The target was a resolvase/invertase-type recombinase catalytic domain-containing protein from Labedella.

Target sequence: MAIMGYARAVGRGDALEKQIAALEAAGIDDLFVDKLGAGREGFPALTECLTSLDAGDVLTVTDIESLPRGVPALVGVIRQVRARGAHFRELSGRYDTTTARGAAFFQWIDALEQRLE

Starting binder sequence: GNYRTIIEIRVNGKRYIFVIDEEPDEYDYDFLRRYLRALRRSPDSDVRVEGPDSEKLEESFRELLAV

Backbone model:
């Protein structure tokens, strides 16, 4: 089980420093960071993180807003996490699929995806 | 331009990937140097950089991690 930290910023990176410090304090094993220019498409470090997930690994962010915005993009990320047998955790405590109660988040994403199709 | 700098660091059994999807500025390099300087030194460290000035950046970052 690896704890995979992901951080993202647009523009100057001082907000990035805070995210990384929080992820380190949570005890991550690997760190993936995107510093994106305005108007750029894609999330290349997130993509590498997702393709590196093994079963039982945990994608960890400080806030779900670090992931791509918009329901279709967010659903796509969470589906990939689940498809690899991995988990998702937000350090603020709102989402944590490693717990029995938090695992319902995957069912909620499935329901949301069905509405998008 | 299509600037993308990818910095991959392996140290103390951990993997760190930084993607800067724009031309890096002095703040980006200053942050990375501070972060890397704070990591525990290890003889098993490795640094790979893709993008502009990759060879110079690899050398600089390796020096910060060297035992």
């Amino acid at each position: 089980m690896a704890i995979m930290g992901y951080a993202r910023a647009v523009g100057r990176g001082d907000a990035l420093e805070k995210q990384i410090a929080a992820l380190e304090a949570a005890g991550i094993d690997d760190l993936f960071v995107d510093k994106l220019g305005a108007g750029r498409e894609g999330f290349p470090a997130l993509t590498e993180c997702l393709t590196s997930l093994d079963a039982g690994d945990v994608l960890t962010v400080t806030d779900i807003e670090s992931l791509p915005r918009g329901v279709p993009a967010l659903v796509g990320v969470i589906r990939q996490v689940r498809a690899r047998g991995a988990h998702f955790r937000e350090l603020s405590g709102r989402y944590d699929t490693t717990t029995a109660r938090g695992a319902a988040f995957f069912q909620w994403i499935d329901a949301l995806e069905q509405r998008l199709e | 331009g299509n600037y993308r700098t990818i910095i991959e660091i392996r140290v103390n059994g951990k993997r760190y990937i930084f993607v800067i999807d724009e031309e890096p500025d002095e703040y980006d390099y200053d942050f990375l140097r501070r972060y890397l300087r704070a990591l525990r030194r290890s003889p098993d460290s490795d640094v790979r950089v893709e993008g502009p000035d990759s060879e110079k950046l690899e050398e600089s970052f390796r020096e910060l991690l060297a035992v």

Both the structures and the outcomes below were computed, not measured: each change in binding reflects how a structure prediction model rated that variant's interface.

### D21S

The first mutation fell in the loop after the binder's second strand. In the starting design, D21 paired through its backbone with the target's K35 and G37, packed against L36, and made a backbone hydrogen bond to R40. Serine is smaller and uncharged. D21S was predicted to hurt binding to the target, so the starting design remained the running best. S21 kept only the K35 pairing, and the salt bridge between the binder's R15 and the target's E48 also disappeared. The shorter side chain probably held this edge of the interface less well.

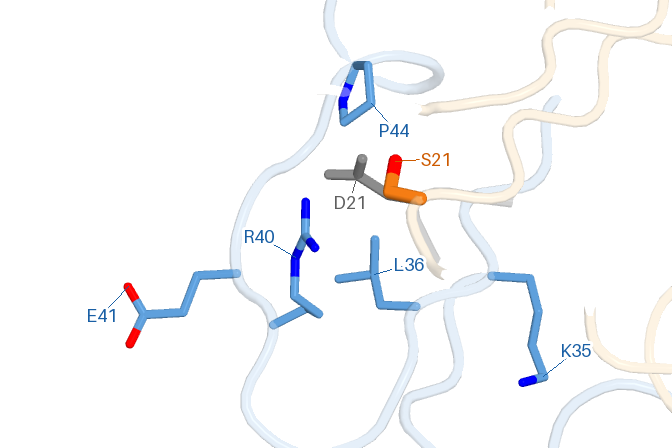
Close-up of D21S, with the old side chain in gray, the new one in orange and the target's K35, L36, R40, E41 and P44 in blue. Each close-up shows one of several predicted models, with close polar atoms joined by dashes; the text counts only contacts that most of the models share.

### R15F/D21E

This variant changed the same loop residue together with R15, on strand 2. R15 bridged to the target's E48, hydrogen-bonded to S52, packed on D30 and F32, and paired with L31. R15F/D21E on the binder: predicted binding down vs. the running best, which was still the starting design. F15 kept the backbone bonds and the F32 packing but lost E48 and S52, while E21 gained a salt bridge with R40. An aromatic ring cannot replace arginine's charge beside E48, a likely cost, although the two mutations were not separated.

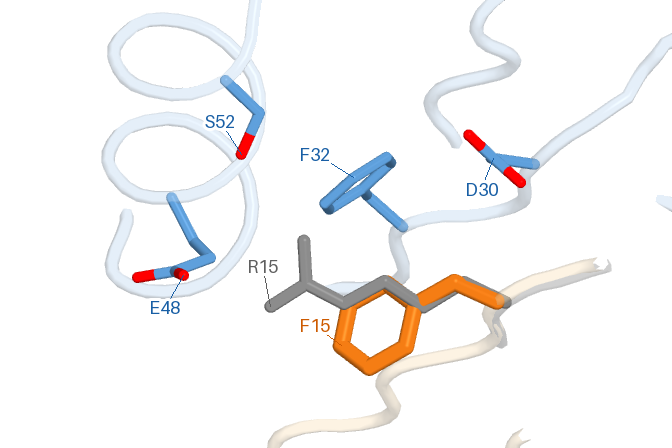
Close-up of R15F, with the target's D30, F32, E48 and S52.

### I20Y

I20 sat near the end of strand 2, where it packed on the target's K35. Tyrosine offered a larger, aromatic surface with a hydroxyl group. It was through I20Y that the binder was modified, and its predicted affinity for the target fell; the starting design was retained. Y20 still packed on K35, but R15 lost its hydrogen bond to S52, F18 its packing on L31, and D21 its pairing with G37. The larger side chain may have disturbed its neighbors.

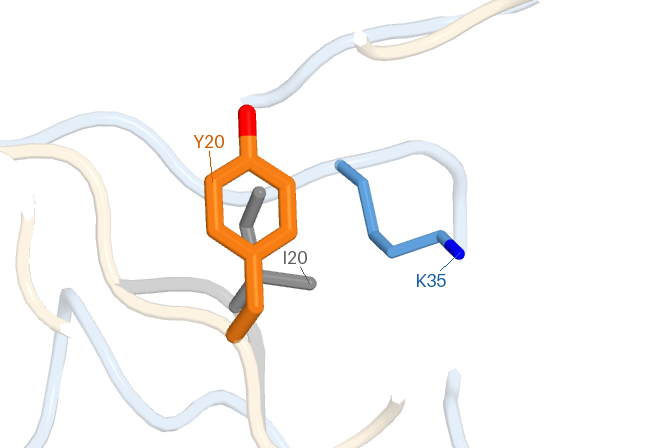
Close-up of I20Y, the old binder laid onto the new pose, with the target's K35.

### D21A

Alanine at position 21 removed both the charge and the polar group of D21, whose contacts in the running best were still those with K35, G37, L36 and R40. Predicted affinity annotation (D21A): decline from the running best. The starting design stayed in place. A21 kept the K35 pairing and the L36 packing but lost R40 and G37. Nearby, the binder's E22 lost its salt bridge with K35. As with serine, a small neutral side chain seemed a poor substitute for aspartate in this design.

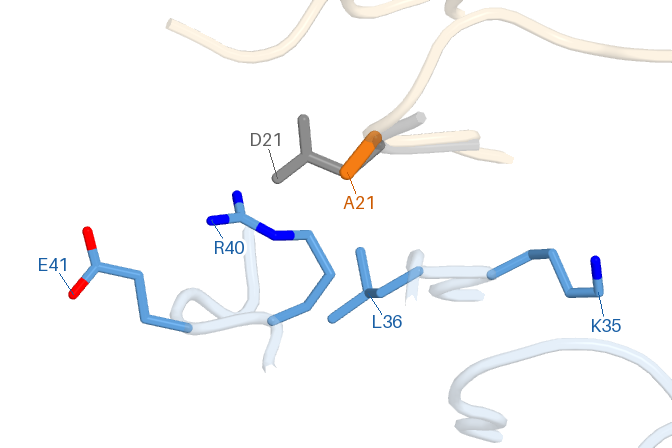
Close-up of D21A, with the target's K35, L36, R40 and E41.

### T5V/I17L

T5, on strand 1, had no steady contact with the target. I17, in the middle of strand 2, paired with L31 and V33 and packed on F32 and E48. Both replacements were nonpolar. T5V/I17L and the target: predicted favorable. This variant became the running best. L17 kept every contact of I17 and added packing on A45, so a better fit of leucine against this largely nonpolar patch is a plausible reason. T5V was never tested alone, and its share is unknown.

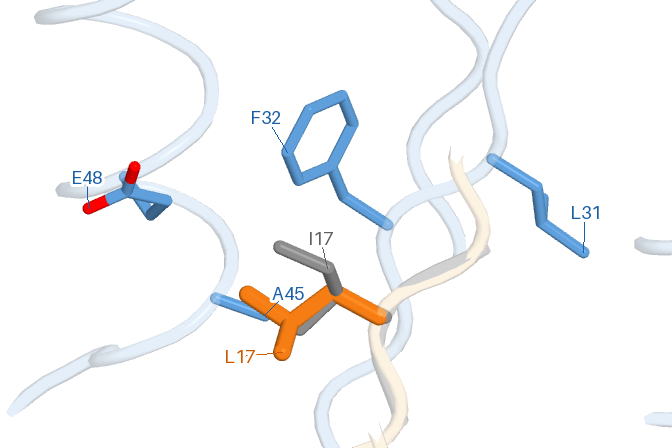
Close-up of I17L, with the target's L31, F32, A45 and E48.

### D21S in the new running best

The serine mutation was repeated with V5 and L17 present. Here D21 paired with K35, packed on L36 and formed a salt bridge with R40. This time D21S was predicted to leave binding to the target unchanged, and the running best was kept. S21 retained K35 and L36 but gave up the salt bridge. That charge pair apparently contributed little in this background, though the contacts do not show why the same mutation had been costly before.

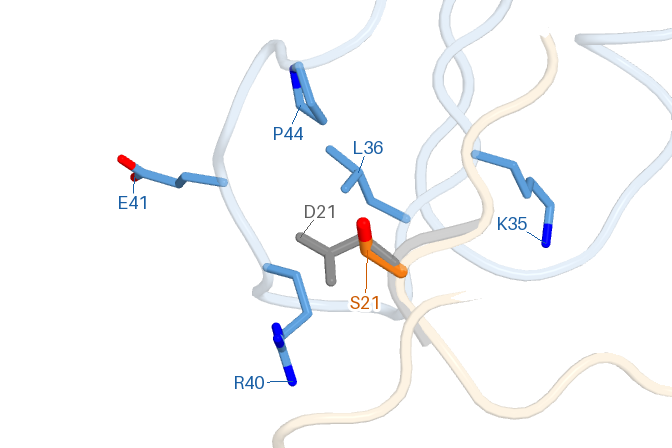
Close-up of D21S in the T5V/I17L background, with the target's K35, L36, R40, E41 and P44.

### K56R

K56 lay on helix 2, with no steady target contact. Arginine preserved its positive charge. K56R on the binder: predicted binding flat vs. the running best, which did not change. R56 made no steady contact either, as might be expected of a like-for-like charge swap away from the interface.

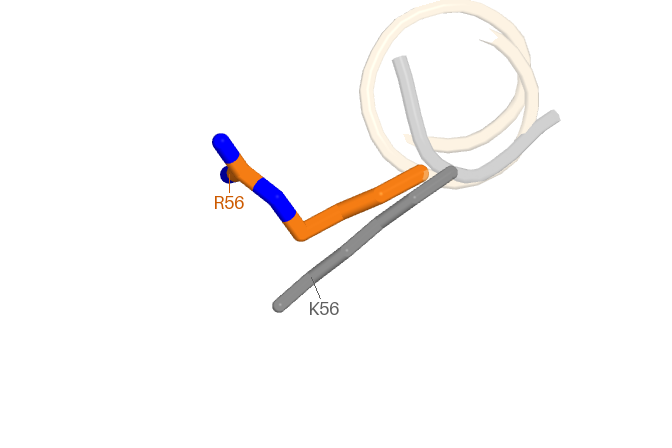
Close-up of K56R, where no target residue is close enough to be drawn.

### I20Y in the new running best

Position 20 was also revisited with V5 and L17 in place. I20 now made only marginal contact with the target's K35. It was through I20Y that the binder was again modified, and its predicted affinity for the target rose. The variant carrying T5V/I17L/I20Y became the running best. Y20 packed firmly on K35, while E22 lost its salt bridge with K35 and its packing on G37. The tyrosine ring probably covered the lysine side chain better than isoleucine did here. Why the gain depended on the background is not clear from the contacts.

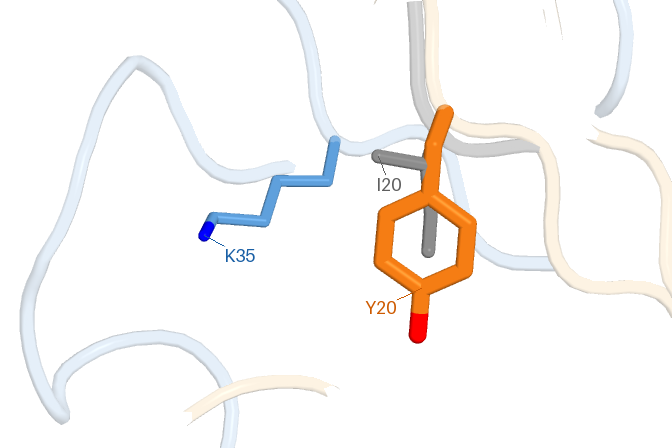
Close-up of I20Y in the T5V/I17L background, with the target's K35.

### V19I/E22N

V19, on strand 2, paired with V33 and K35 and packed on P44 and A45. E22, in the following loop, had no steady contact in the running best. Predicted affinity annotation (V19I/E22N): large decline from the running best, which was kept. I19 packed on P44, A45 and E48 but lost both backbone pairings; N22 touched K35 and E41 only lightly. R15 also shifted, gaining a salt bridge with D30 while losing its packing on F32. The extra bulk of isoleucine may have displaced the strand, but E22N was not tested separately.

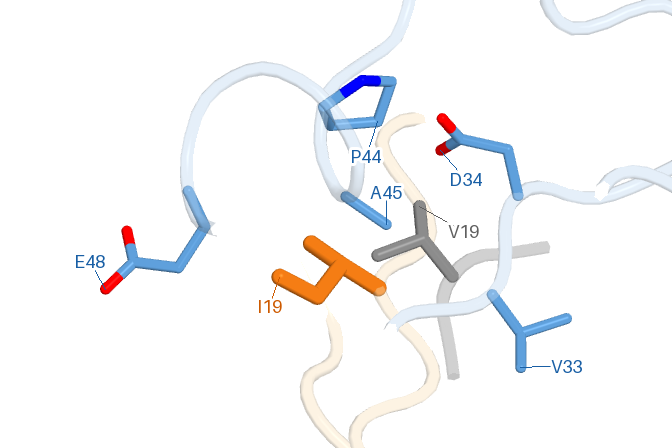
Close-up of V19I, with the target's V33, D34, P44, A45 and E48.

### I6T/D21S

I6, on strand 1, did not touch the target. D21 now paired with K35, packed on L36 and R40, bridged to R40, and used its side chain to hydrogen-bond to the backbone of G37. I6T/D21S and the target: no predicted effect, and no change of running best. T6 remained without contacts. S21 kept K35 and L36 but lost R40 and G37. Once more, the aspartate's charge seemed dispensable in a background containing L17.

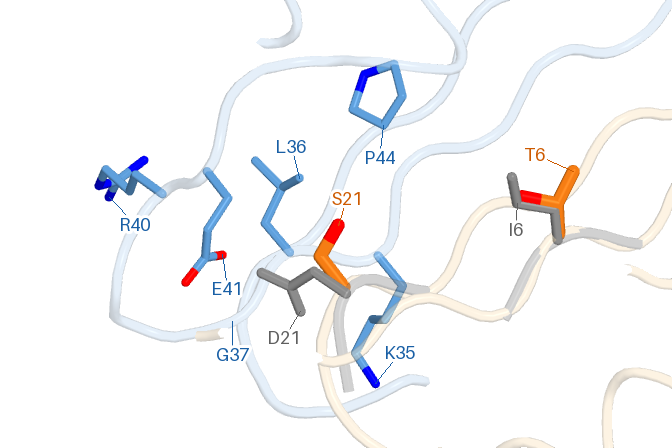
Close-up of D21S and I6T, with the target's K35, L36, G37, R40, E41 and P44.

### I6T

The strand 1 mutation was then made alone, exchanging a nonpolar side chain for a polar one at a position without target contacts. I6T was predicted not to change binding to the target, and the running best stood. T6 made no contact of its own. Elsewhere, G1 and Y3 gained backbone hydrogen bonds to R40, while D28 lost its packing on K35. With position 6 away from the target, a small effect is unsurprising.

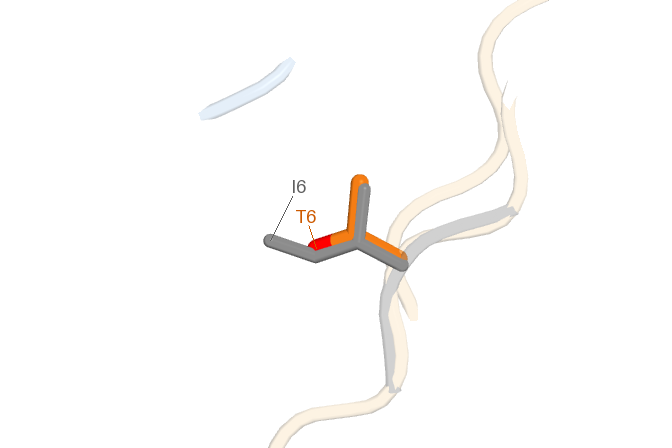
Close-up of I6T, where no target residue is close enough to be drawn.

### D21S/Y35F

Y35, on helix 1, packed on I20, E24 and L31 and hydrogen-bonded to E24; phenylalanine lacks the hydroxyl group. D21 had the contacts described for I6T/D21S. D21S/Y35F on the binder: predicted binding flat vs. the running best, which was retained. F35 kept all its packing and lost only the bond to E24. S21 lost R40 but still hydrogen-bonded to the backbone of G37. The aromatic ring probably mattered more than the hydroxyl at position 35.

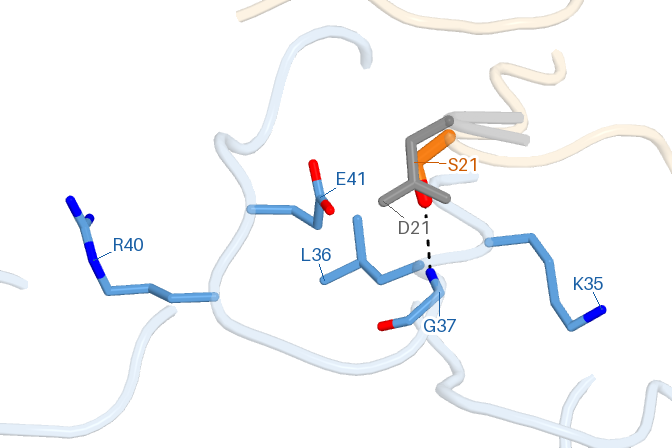
Close-up of D21S, with the target's K35, L36, G37, R40 and E41.

### Y16V/F31K

Y16, on strand 2, packed on L31, and F31, on helix 1, packed on E17 and I20. It was through Y16V/F31K that the binder was modified, and its predicted affinity for the target held steady, leaving the running best as it was. V16 still packed on L31. K31 kept E17, lost I20 and hydrogen-bonded to the backbone of G13, while K14 gained a salt bridge with E24. Lysine's positive charge suits this acidic stretch, which may have offset the lost aromatic surface.

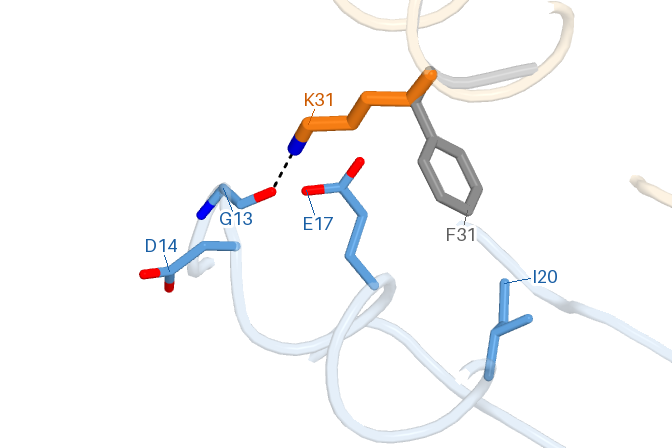
Close-up of F31K, with the target's G13, D14, E17 and I20.

### D30E

D30 sat on helix 1 without a steady target contact, and glutamate kept its negative charge on a longer side chain. Predicted affinity annotation (D30E): no departure from the running best, which carried on unchanged. E30 did not reach the target either, consistent with a conservative change outside the contact surface.

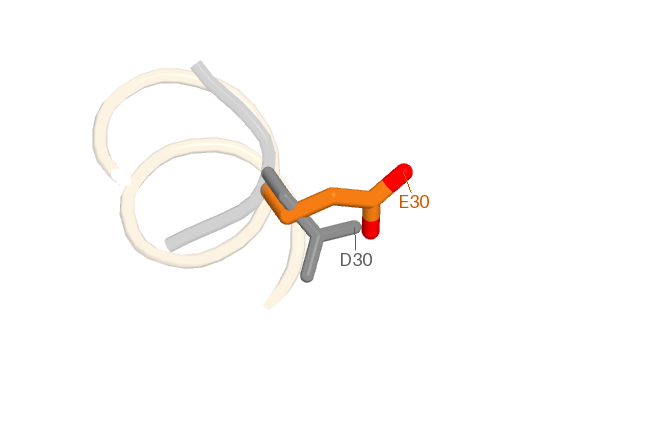
Close-up of D30E, where no target residue is close enough to be drawn.

### L17R

L17, gained earlier, paired with L31 and V33 and packed on F32, A45 and E48. Arginine put a long, charged side chain in its place. L17R and the target: predicted strongly unfavorable, so leucine stayed. R17 kept the backbone pairing and the F32 packing and formed a salt bridge with E48, but lost A45. R15 also lost its contacts with D30 and S52. The new charge pair evidently did not compensate, probably because the site near F32 and A45 suits a nonpolar side chain.

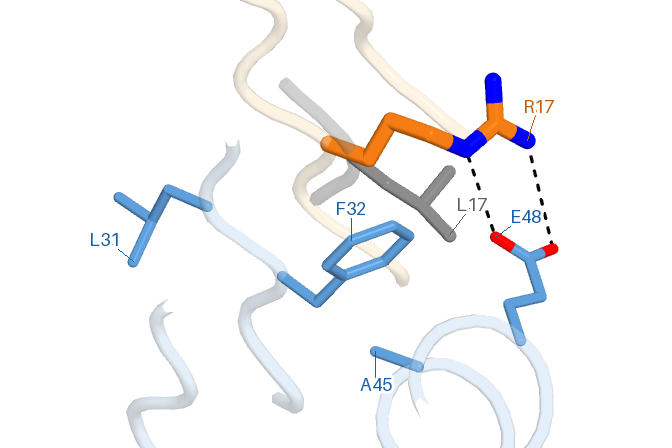
Close-up of L17R, with the target's L31, F32, A45 and E48.

### Y20D/Y27Q

Y20 packed on K35, and Y27, at the start of helix 1, hydrogen-bonded to E17. Y20D/Y27Q was predicted to hurt binding to the target severely, and the running best held. D20 packed on K35 and formed a salt bridge with it, yet Q27 made no steady contact, and R15 lost D30 and S52. Both mutations removed an aromatic ring, a possible common cause, but their separate costs are unknown.

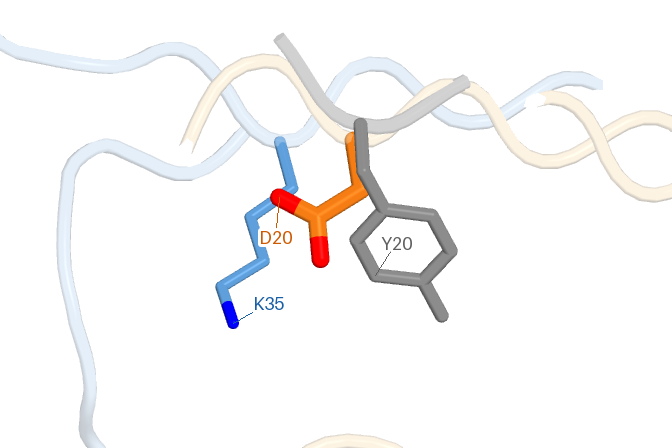
Close-up of Y20D, with the target's K35.

### The final design

The overall best was the variant carrying T5V/I17L/I20Y, predicted to bind far better than the starting design.

Final binder sequence: GNYRVIIEIRVNGKRYLFVYDEEPDEYDYDFLRRYLRALRRSPDSDVRVEGPDSEKLEESFRELLAV

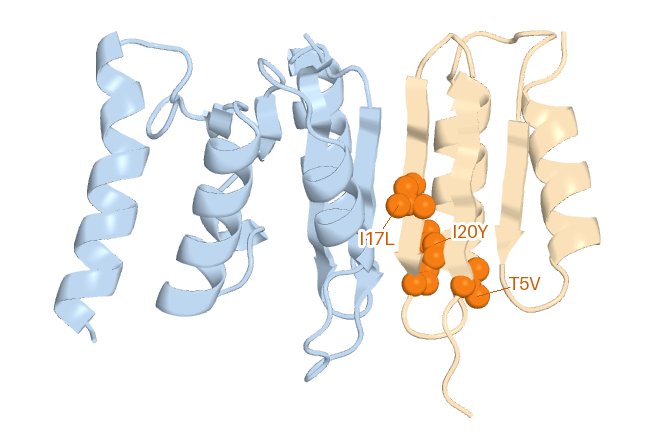
The whole final complex, with the target in pale blue, the binder in pale orange and the side chains that differ from the start as orange spheres.

### What this target wants from a binder

The predictions favored a binder strand, residues 15 to 21, paired along the target's strand from L31 to K35. At its center, position 17 called for a nonpolar side chain: leucine was present in the improved designs, and arginine was strongly disfavored even with E48 in reach. Valine at position 19 is the safer choice, since the variant with isoleucine there fared far worse, albeit alongside E22N. Arginine at position 15 suits the acidic E48, though its replacement was tested only together with D21E.

Position 20 favored tyrosine over K35, but only once V5 and L17 were present; aspartate there is doubtful, having failed in company with Y27Q. Position 21 needed its aspartate in the starting design, yet serine was tolerated later.

On helix 1, the binder faces E17, I20 and E24. An aromatic ring at position 35 appeared sufficient without its hydroxyl, and lysine at position 31 was tolerated alongside Y16V. Positions 6, 30 and 56, away from the target, offered no predicted gain from the mutations tried. Above all, the predictions advise against placing a charge in the nonpolar center of the strand, and against assuming that a mutation will behave alike in every background.